The target is a cupin type-2 domain-containing protein from Desulfovibrio sp. TomC, and the sequence here may be just one domain of it. The site lies mostly on beta strands, with a broad patch of valines and leucines, an exposed strand edge, and charged residues around the rim.

Target sequence: MTFKDMLDLSGSELSVNALPAGVSVPFTHWHKRNEEVYVVLSGTGQFYVDGDEFAVAQGSVIRVSPAGERCLKADATSPLLYLCLQTEANSLVQATENDGVIVASKPSWL

Starting minibinder, 67 residues: MSLKERLKEAIKKLKELVAKHPTGDKTNVLKIDFEPIAEPLKNLAKAKTKEELEEAVLAIIEAIINQ

Predicted starting complex, target first:
């Protein structure tokens, strides 16, 4: 779910997201212009950026710069509920599917 | 202050907060106290209208930045 159109945001997109237990975002990607801030609201999981993997849980806040190649998954025993703020450092002009770039590198679980 | 204006200010402050925690070359990672967020999170789970969802999410962000 996104709030961009409802709140007439011009430089940010905000979504509430859920990954079922054991489910990963199915790819690693980066953005040309936008940074992302993730806020974990419930559950536990693993976050990946540029080959580094680390655990996340309720209360984790993660910012990833545009060029960071990121992915995340829910742990096998817990779904992961999180906010994702995609926001302009100087613009959210490509808040579309075409801004994300899928890459070949992957975390250990893909 | 309108919901839109509150959200813009909260987003700005959230960006400022995370910027204080450089962790890696392309990451900022921090752990927040979740107790102030517990009530807004319950409101998010109970929300039935678009407006209720928006207010709950905004309250979560405001609770984060006011720590």
């Amino acid at each position: 779910m996104t709030f961009k159109d409802m709140l007439d945001l011009s430089g940010s997109e905000l979504s509430v997201n859920a990954l079922p237990a054991g489910v990963s975002v199915p790819f690693t990607h980066w953005h040309k212009r936008n940074e992302e801030v993730y806020v974990v609201l419930s559950g536990t999981g693993q976050f990946y950026v540029d080959g580094d993997e680390f655990a996340v849980a309720q209360g984790s806040v993660i910012r990833v710069s545009p060029a960071g190649e990121r992915c995340l998954k829910a742990d096998a025993t817990s779904p992961l509920l999180y906010l994702c703020l995609q926001t302009e450092a100087n613009s959210l002009v490509q808040a579309t599917e075409n801004d994300g770039v899928i890459v070949a590198s992957k975390p250990s679980w893909l | 202050m309108s919901l839109k204006e509150r959200l813009k200010e909260a987003i700005k402050k959230l960006k400022e907060l995370v910027a204080k925690h450089p962790t890696g070359d392309k990451t900022n990672v921090l752990k927040i106290d979740f107790e102030p967020i517990a009530e807004p999170l319950k409101n998010l789970a109970k929300a039935k209208t678009k407006e209720e969802l928006e207010e709950a999410v905004l309250a979560i962000i405001e609770a984060i930045i006011n720590q």

The binder has three helices and a short strand, which pairs with the target's backbone from Gly59 to Arg63. Each round makes substitutions in the template, meaning the best design so far, and is compared with it. None of these binders has been made or tested, so every structure and outcome is a prediction.

What happens when the binder's leucine 30 changes to alanine? This strand residue makes a backbone hydrogen bond with the target's Val61 and rests its side chain there too. The result is a large predicted loss, with no reliable bound structure. Alanine can form the same backbone bond, so the missing bulk probably matters, either against the target or in supporting the binder's own strand.

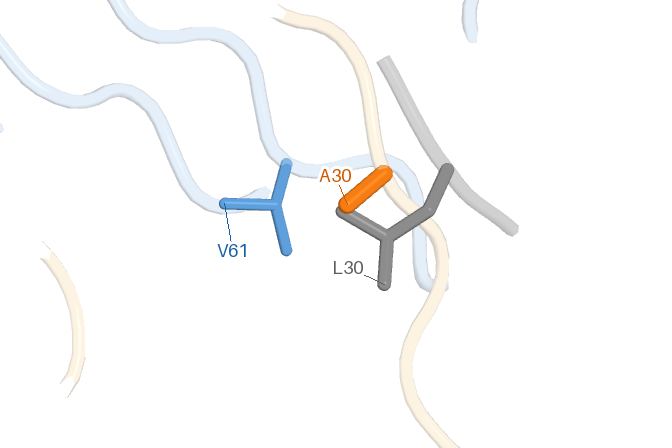
Leucine 30 to alanine beside the target's Val61, with the old side chain in gray, the new one in orange and the target in blue. The close-ups each come from a single predicted structure, whose polar contacts are dashed; the description keeps to bonds found in a majority of the models.

How about lysine 15 to alanine, threonine 27 to valine and phenylalanine 34 to proline together? On the target, the lysine forms a salt bridge with Glu35, touches Thr87 and bonds to the Glu88 backbone; the threonine meets Val49; and the phenylalanine lies against Leu41 and Gln58. The modelled interaction gets much weaker. The alanine only grazes the target's Leu85, the valine keeps Val49, and the proline keeps just Gln58. The binder's Ile11 and Leu14 also lose hydrophobic partners, but this round cannot say which substitution is responsible.

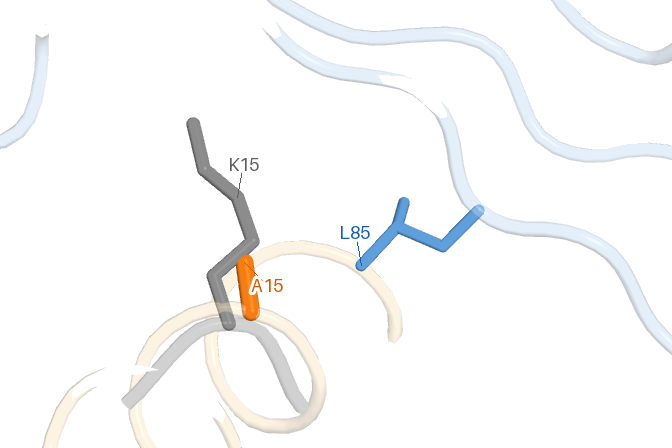
Lysine 15 to alanine near the target's Leu85, with the old binder laid onto the new pose.

What does threonine 27 to valine do alone? The threonine sits on the binder's strand, against the target's Val49. This substitution is predicted to diminish binding sharply, and no dependable pose emerges. Valine has nearly the same shape, which suggests that the hydroxyl matters, though the contacts don't show why. This change could be enough to explain the previous round.

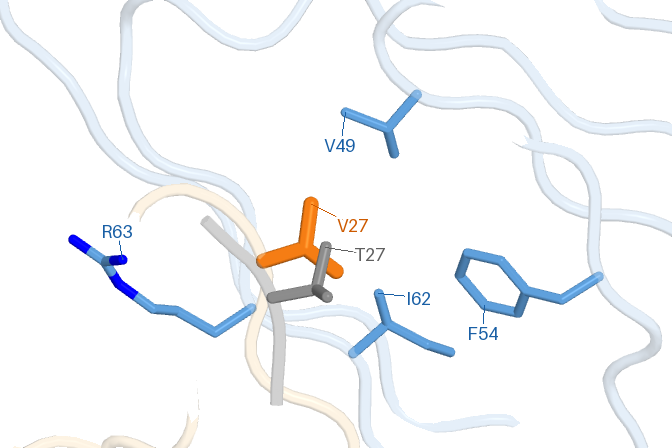
Threonine 27 to valine with the target's Val49, Phe54, Ile62 and Arg63.

What about leucine 3 to valine, early in the first helix, where the binder has no steady contact with the target? It is expected to hurt. Valine makes no steady contact either, while at the target's Met6 the binder's Glu54 loses its packing and Lys50 gains a backbone hydrogen bond. Valine's poorer fit to helices may be the cause.

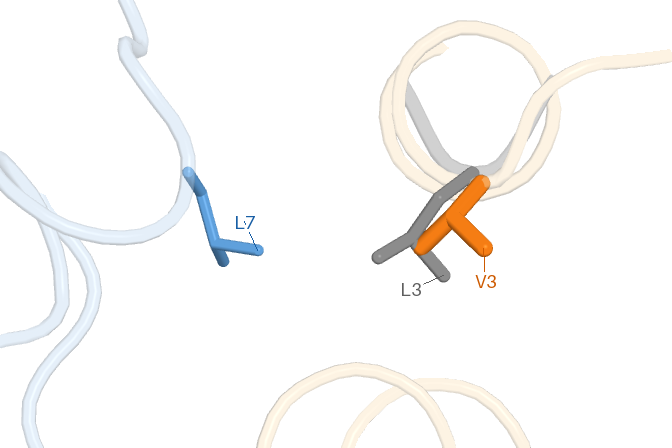
Leucine 3 to valine near the target's Leu7.

How does the binder respond to lysine 15 to glutamate? This first-helix lysine pairs with the target's Glu35 and also reaches Thr87 and Glu88. The modelled interaction weakens greatly, leaving no trustworthy pose. Putting a negative charge beside the target's glutamates probably turns attraction into repulsion.

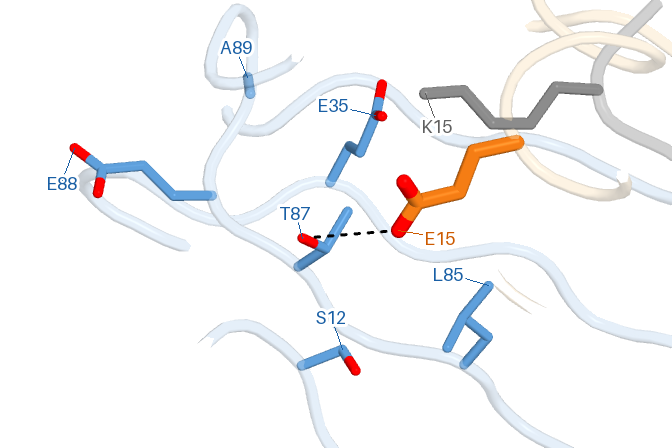
Lysine 15 to glutamate near the target's Glu35, Thr87 and Glu88.

What comes of leucine 14 to isoleucine, valine 29 to glutamine and leucine 53 to methionine? In that order, the old residues touch the target's Val37, its Phe54 and Ile62, and its Met1 and Phe3. The combination gives a predicted loss. Isoleucine only brushes its neighbors, glutamine keeps just Phe54, and methionine keeps just Met1. Looser hydrophobic packing is a plausible cause, though all three positions could contribute.

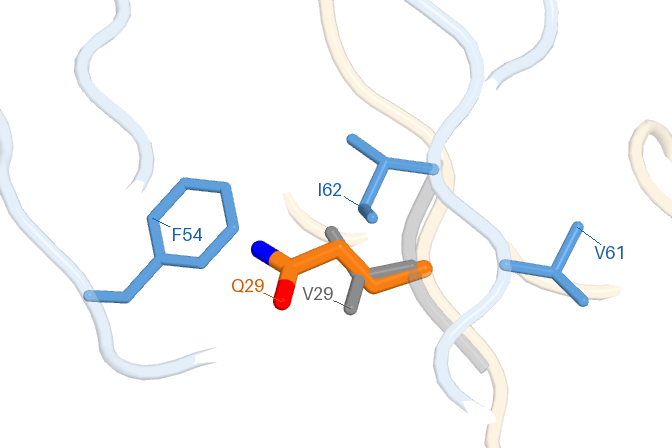
Valine 29 to glutamine with the target's Phe54, Val61 and Ile62.

What if the substitutions are lysine 4 to arginine, isoleucine 32 to serine and valine 57 to aspartate? The lysine forms a salt bridge with the target's Asp8, the isoleucine pairs with its Gly59 and covers Val61, and the valine nestles among its Phe3, Leu14 and Leu83. The set is expected to hurt badly, and the binder finds no convincing placement. Burying aspartate among oily side chains is a likely cost, as is shrinking the isoleucine, but neither is tested alone.

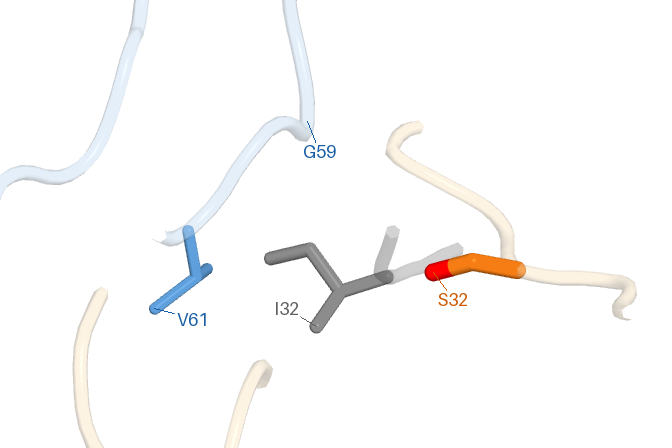
Isoleucine 32 to serine by the target's Gly59 and Val61, with the variant laid onto the earlier pose.

Where do leucine 7 to phenylalanine, asparagine 28 to methionine and glutamate 54 to tyrosine lead? The leucine touches the target's Leu7 and Leu9, the asparagine hydrogen bonds to its Arg63 through both backbone and side chain, and the glutamate lies along its Phe3, Met6 and Leu7. They lead to a large predicted loss and an unresolved pose. Methionine cannot replace asparagine's side-chain bond, and the new rings may crowd the interface.

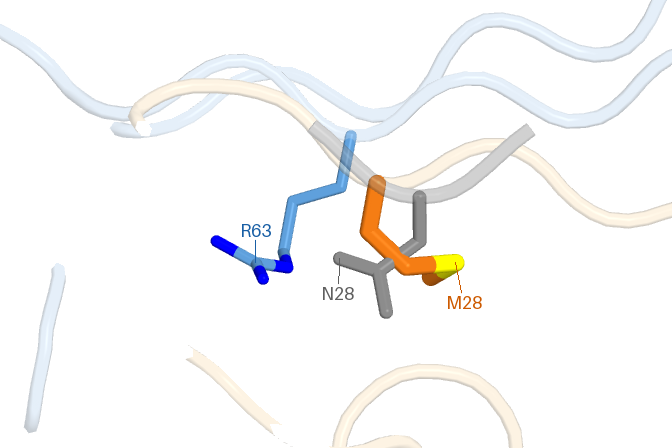
Asparagine 28 to methionine beside the target's Arg63.

How do lysine 4 to glutamate, threonine 23 to lysine and phenylalanine 34 to proline fare? The lysine pairs with the target's Asp8, the threonine is a loop residue with no steady partner, and the phenylalanine meets the target's Leu41 and Gln58. Predicted binding drops steeply, with no reliable complex. Charge repulsion at Asp8 is one candidate, although the loop changes cannot be ruled out.

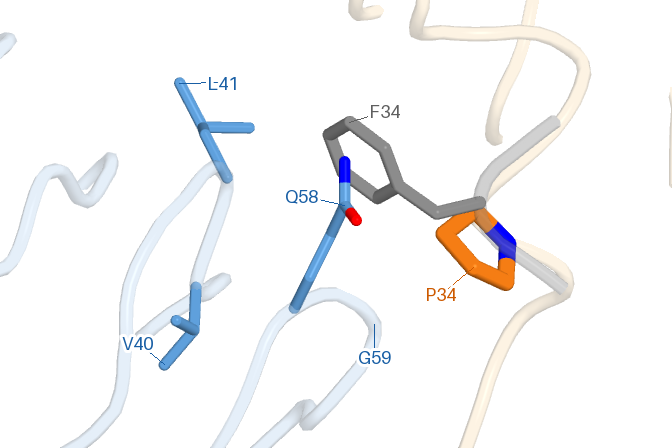
Phenylalanine 34 to proline near the target's Val40, Leu41, Gln58 and Gly59.

What follows from leucine 7 to histidine, isoleucine 11 to phenylalanine and lysine 15 to glutamine? These line one face of the first helix, meeting the target's Leu7 and Leu9, its Leu85, and its Glu35, Thr87 and Glu88, respectively. The modelled interaction becomes far weaker and the pose uncertain. Changing polarity, bulk and charge at once may spoil the fit of the whole face.

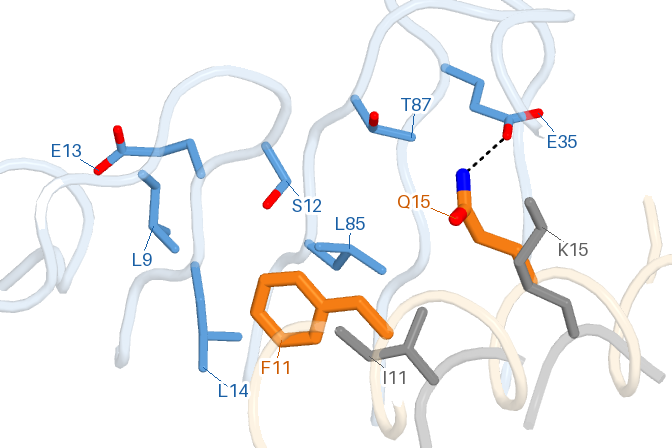
Lysine 15 to glutamine and isoleucine 11 to phenylalanine near the target's Leu14, Glu35, Leu85 and Thr87.

What is the effect of leucine 44 to alanine? This second-helix leucine only skims the target's Leu41. The substitution is predicted to diminish binding greatly, and no clear pose remains. So light a contact hardly explains that, and the leucine may instead help hold the binder's helices together.

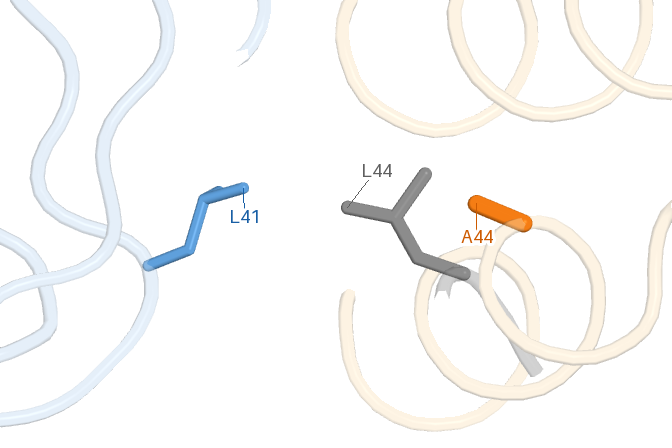
Leucine 44 to alanine near the target's Leu41.

And lysine 31 to glutamine? The lysine sits on the binder's strand, resting against the target's Gly59. Here there is a predicted gain. Glutamine hydrogen bonds to the target's Ser60 and to the backbone of Gln58 and Gly59, while the binder's Leu44 settles against the target's Val16. An amide can both donate and accept hydrogen bonds, which likely suits this polar strand edge. The variant becomes the template, and Gln31 is carried forward.

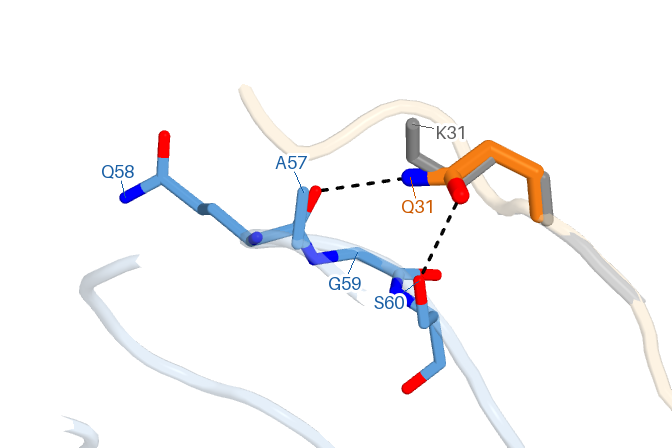
Lysine 31 to glutamine with the target's Ala57, Gln58, Gly59 and Ser60.

What does isoleucine 65 to leucine bring? The position, near the end of the third helix, has no steady target contact. The modelled interaction gets weaker. Leucine finds no partner either, but the binder's Leu30 and Ile64 slip off the target's Val61 and Val39, while its Val18 picks up Val61. A small repacking within the binder may be spreading to the interface.

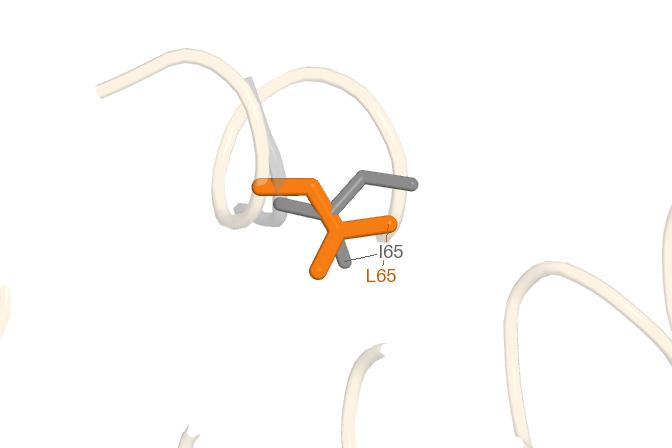
Isoleucine 65 to leucine, with no target residue close enough to draw.

How about asparagine 28 to arginine, leucine 44 to methionine and leucine 53 to alanine? In the current template, these contact the target's Arg63, Val16 and Leu7, respectively. The trio is expected to hurt considerably, and yields no dependable pose. The new arginine would face another positive charge, and both leucine changes could disturb packing, so the cause stays open.

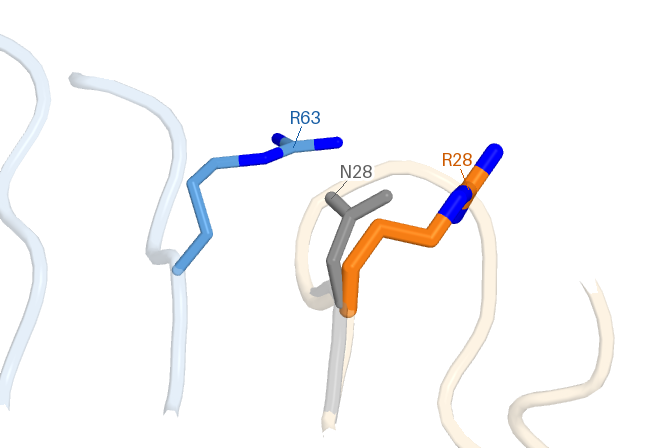
Asparagine 28 to arginine beside the target's Arg63.

What happens with lysine 26 to tyrosine? This loop lysine forms a salt bridge with the target's Asp50, pairs its backbone with Ser65, and lies against Ala67 and Gly68. The outcome is a large predicted loss, without a credible bound structure. Tyrosine is uncharged and more rigid, so it probably gives up the salt bridge and fits this corner poorly.

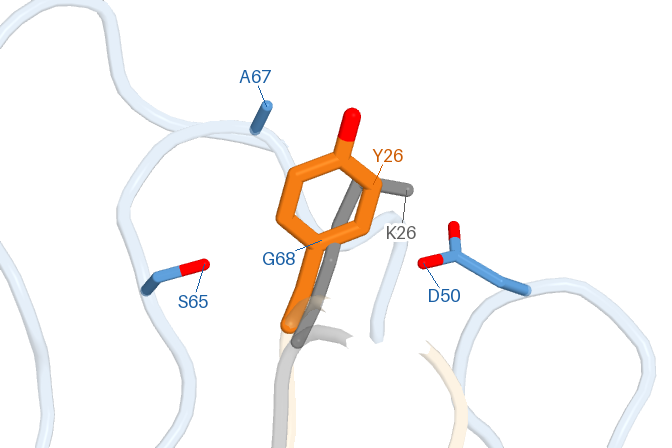
Lysine 26 to tyrosine with the target's Asp50, Ser65, Ala67 and Gly68.

What about lysine 50 to tyrosine, leucine 53 to tyrosine and isoleucine 60 to tryptophan, all on the third helix? The lysine grazes the target's Leu7, the leucine presses against it, and the isoleucine meets the target's Leu41. Together they are predicted to diminish binding severely, leaving the placement uncertain. There may be too little room for so much aromatic bulk.

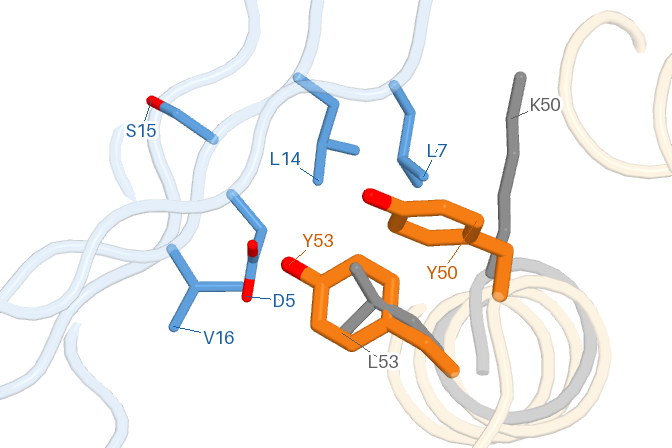
Leucine 53 to tyrosine and lysine 50 to tyrosine near the target's Leu7, Leu14 and Val16, with the variant laid onto the earlier pose.

What results from glutamate 9 to leucine, lysine 15 to alanine and phenylalanine 34 to proline? In this template the glutamate has no steady target contact, the lysine hydrogen bonds to the target's Thr87, and the phenylalanine touches its Gln58. The combination is expected to help, and all three substitutions enter the template.

The pose shifts. Leucine still has no steady partner, alanine lightly brushes the target's Glu35, Val37, Arg63 and Thr87, and proline keeps Gln58. The binder's Ile11 gains the target's Thr87, its Val18 takes over Val61 from Leu30, and its Thr27 moves from Val49 to Phe54. The small alanine may let the helix reseat, but no single substitution can be credited. The same alanine and proline appeared in round two, there with Val27 and without Gln31 or Leu9, so their company evidently matters.

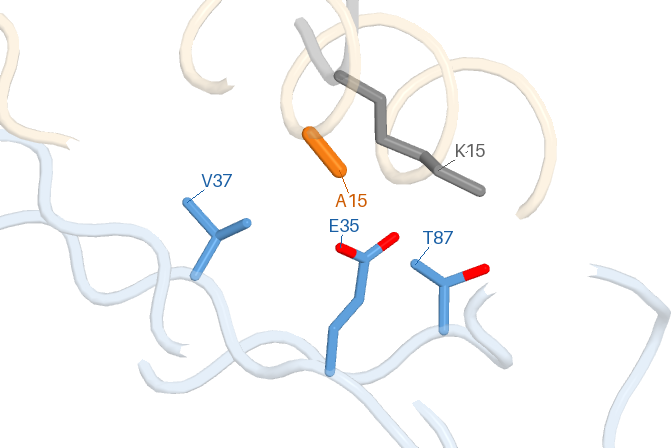
Lysine 15 to alanine with the target's Glu35, Val37 and Thr87.

What does alanine 19 to lysine do? The alanine, on the first helix, just grazes the target's Arg63. Predicted binding is essentially unchanged, and the template stays. Lysine forms a salt bridge with the target's Glu35 but also lies against the positive Arg63, so attraction and repulsion may cancel.

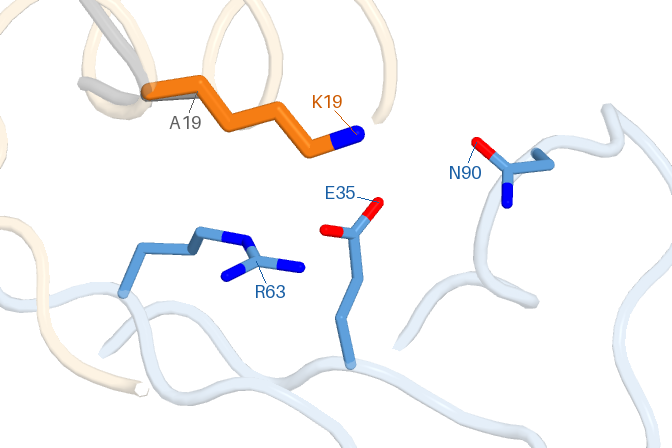
Alanine 19 to lysine with the target's Glu35, Arg63 and Asn90.

How does leucine 41 to threonine compare? This second-helix residue touches the target's own Leu41. The modelled interaction holds about level, so the template keeps its leucine. Threonine preserves the contact, and the binder's Ile60 gains the target's Leu83, suggesting that this spot can accommodate a smaller side chain.

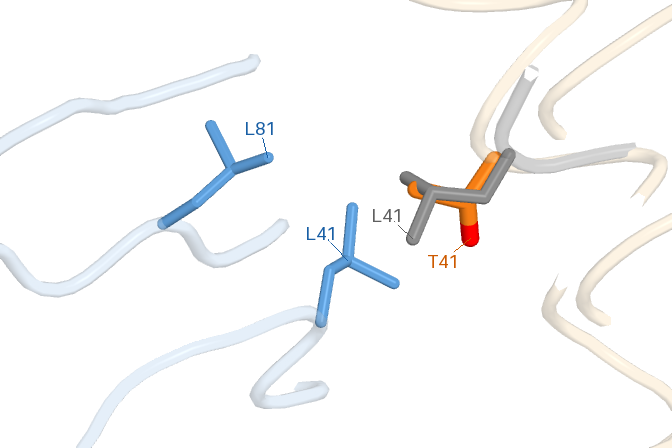
Leucine 41 to threonine with the target's Leu41 and Leu81.

The best design overall comes from round seventeen and carries Leu9, Ala15, Gln31 and Pro34. It shows a large predicted gain over the start, and its interface is modelled with confidence.

Final binder: MSLKERLKLAIKKLAELVAKHPTGDKTNVLQIDPEPIAEPLKNLAKAKTKEELEEAVLAIIEAIINQ

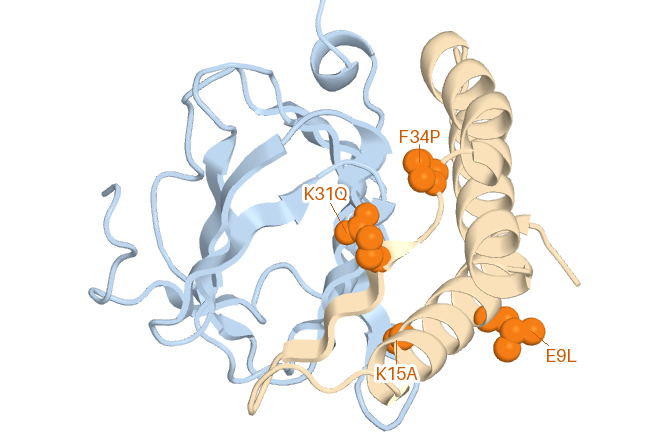
The final complex, with the target in pale blue, the binder in pale orange and the side chains that differ from the start as orange spheres.

For this target, the predictions favor a paired strand with specific polar contacts. The binder's Asn28, Leu30 and Ile32 bond to the backbone of the target's Arg63, Val61 and Gly59. Around them, the preferred side chains are a positive Lys26 for the target's Asp50, amides at 28 and 31 for its Arg63 and Ser60, threonine at 27, and hydrophobic residues at 29, 30 and 32.

On the helices, the predictions favor medium-sized aliphatic side chains. The binder's Leu7, Ile11, Leu14, Val18, Leu44, Val57, Ile60, Ile61 and Ile64 cover a patch that includes the target's Leu14, Val16, Val37, Val39, Leu41, Val61, Leu83 and Leu85. Alanine at binder position 15 and proline at 34 are favored only in the final combination, while positions 19 and 41 allow some latitude.

The predictions argue against trimming the binder's Leu30 or Leu44 to alanine, putting valine at 27 or tyrosine at 26, and placing glutamate at 15 beside the target's Glu35. Bulky aromatics and buried charges in the hydrophobic patch also look unfavorable, though that evidence comes only from combined substitutions. Even binder positions 3 and 65, which make no steady contact, are best left alone, since conservative changes at both bring predicted losses.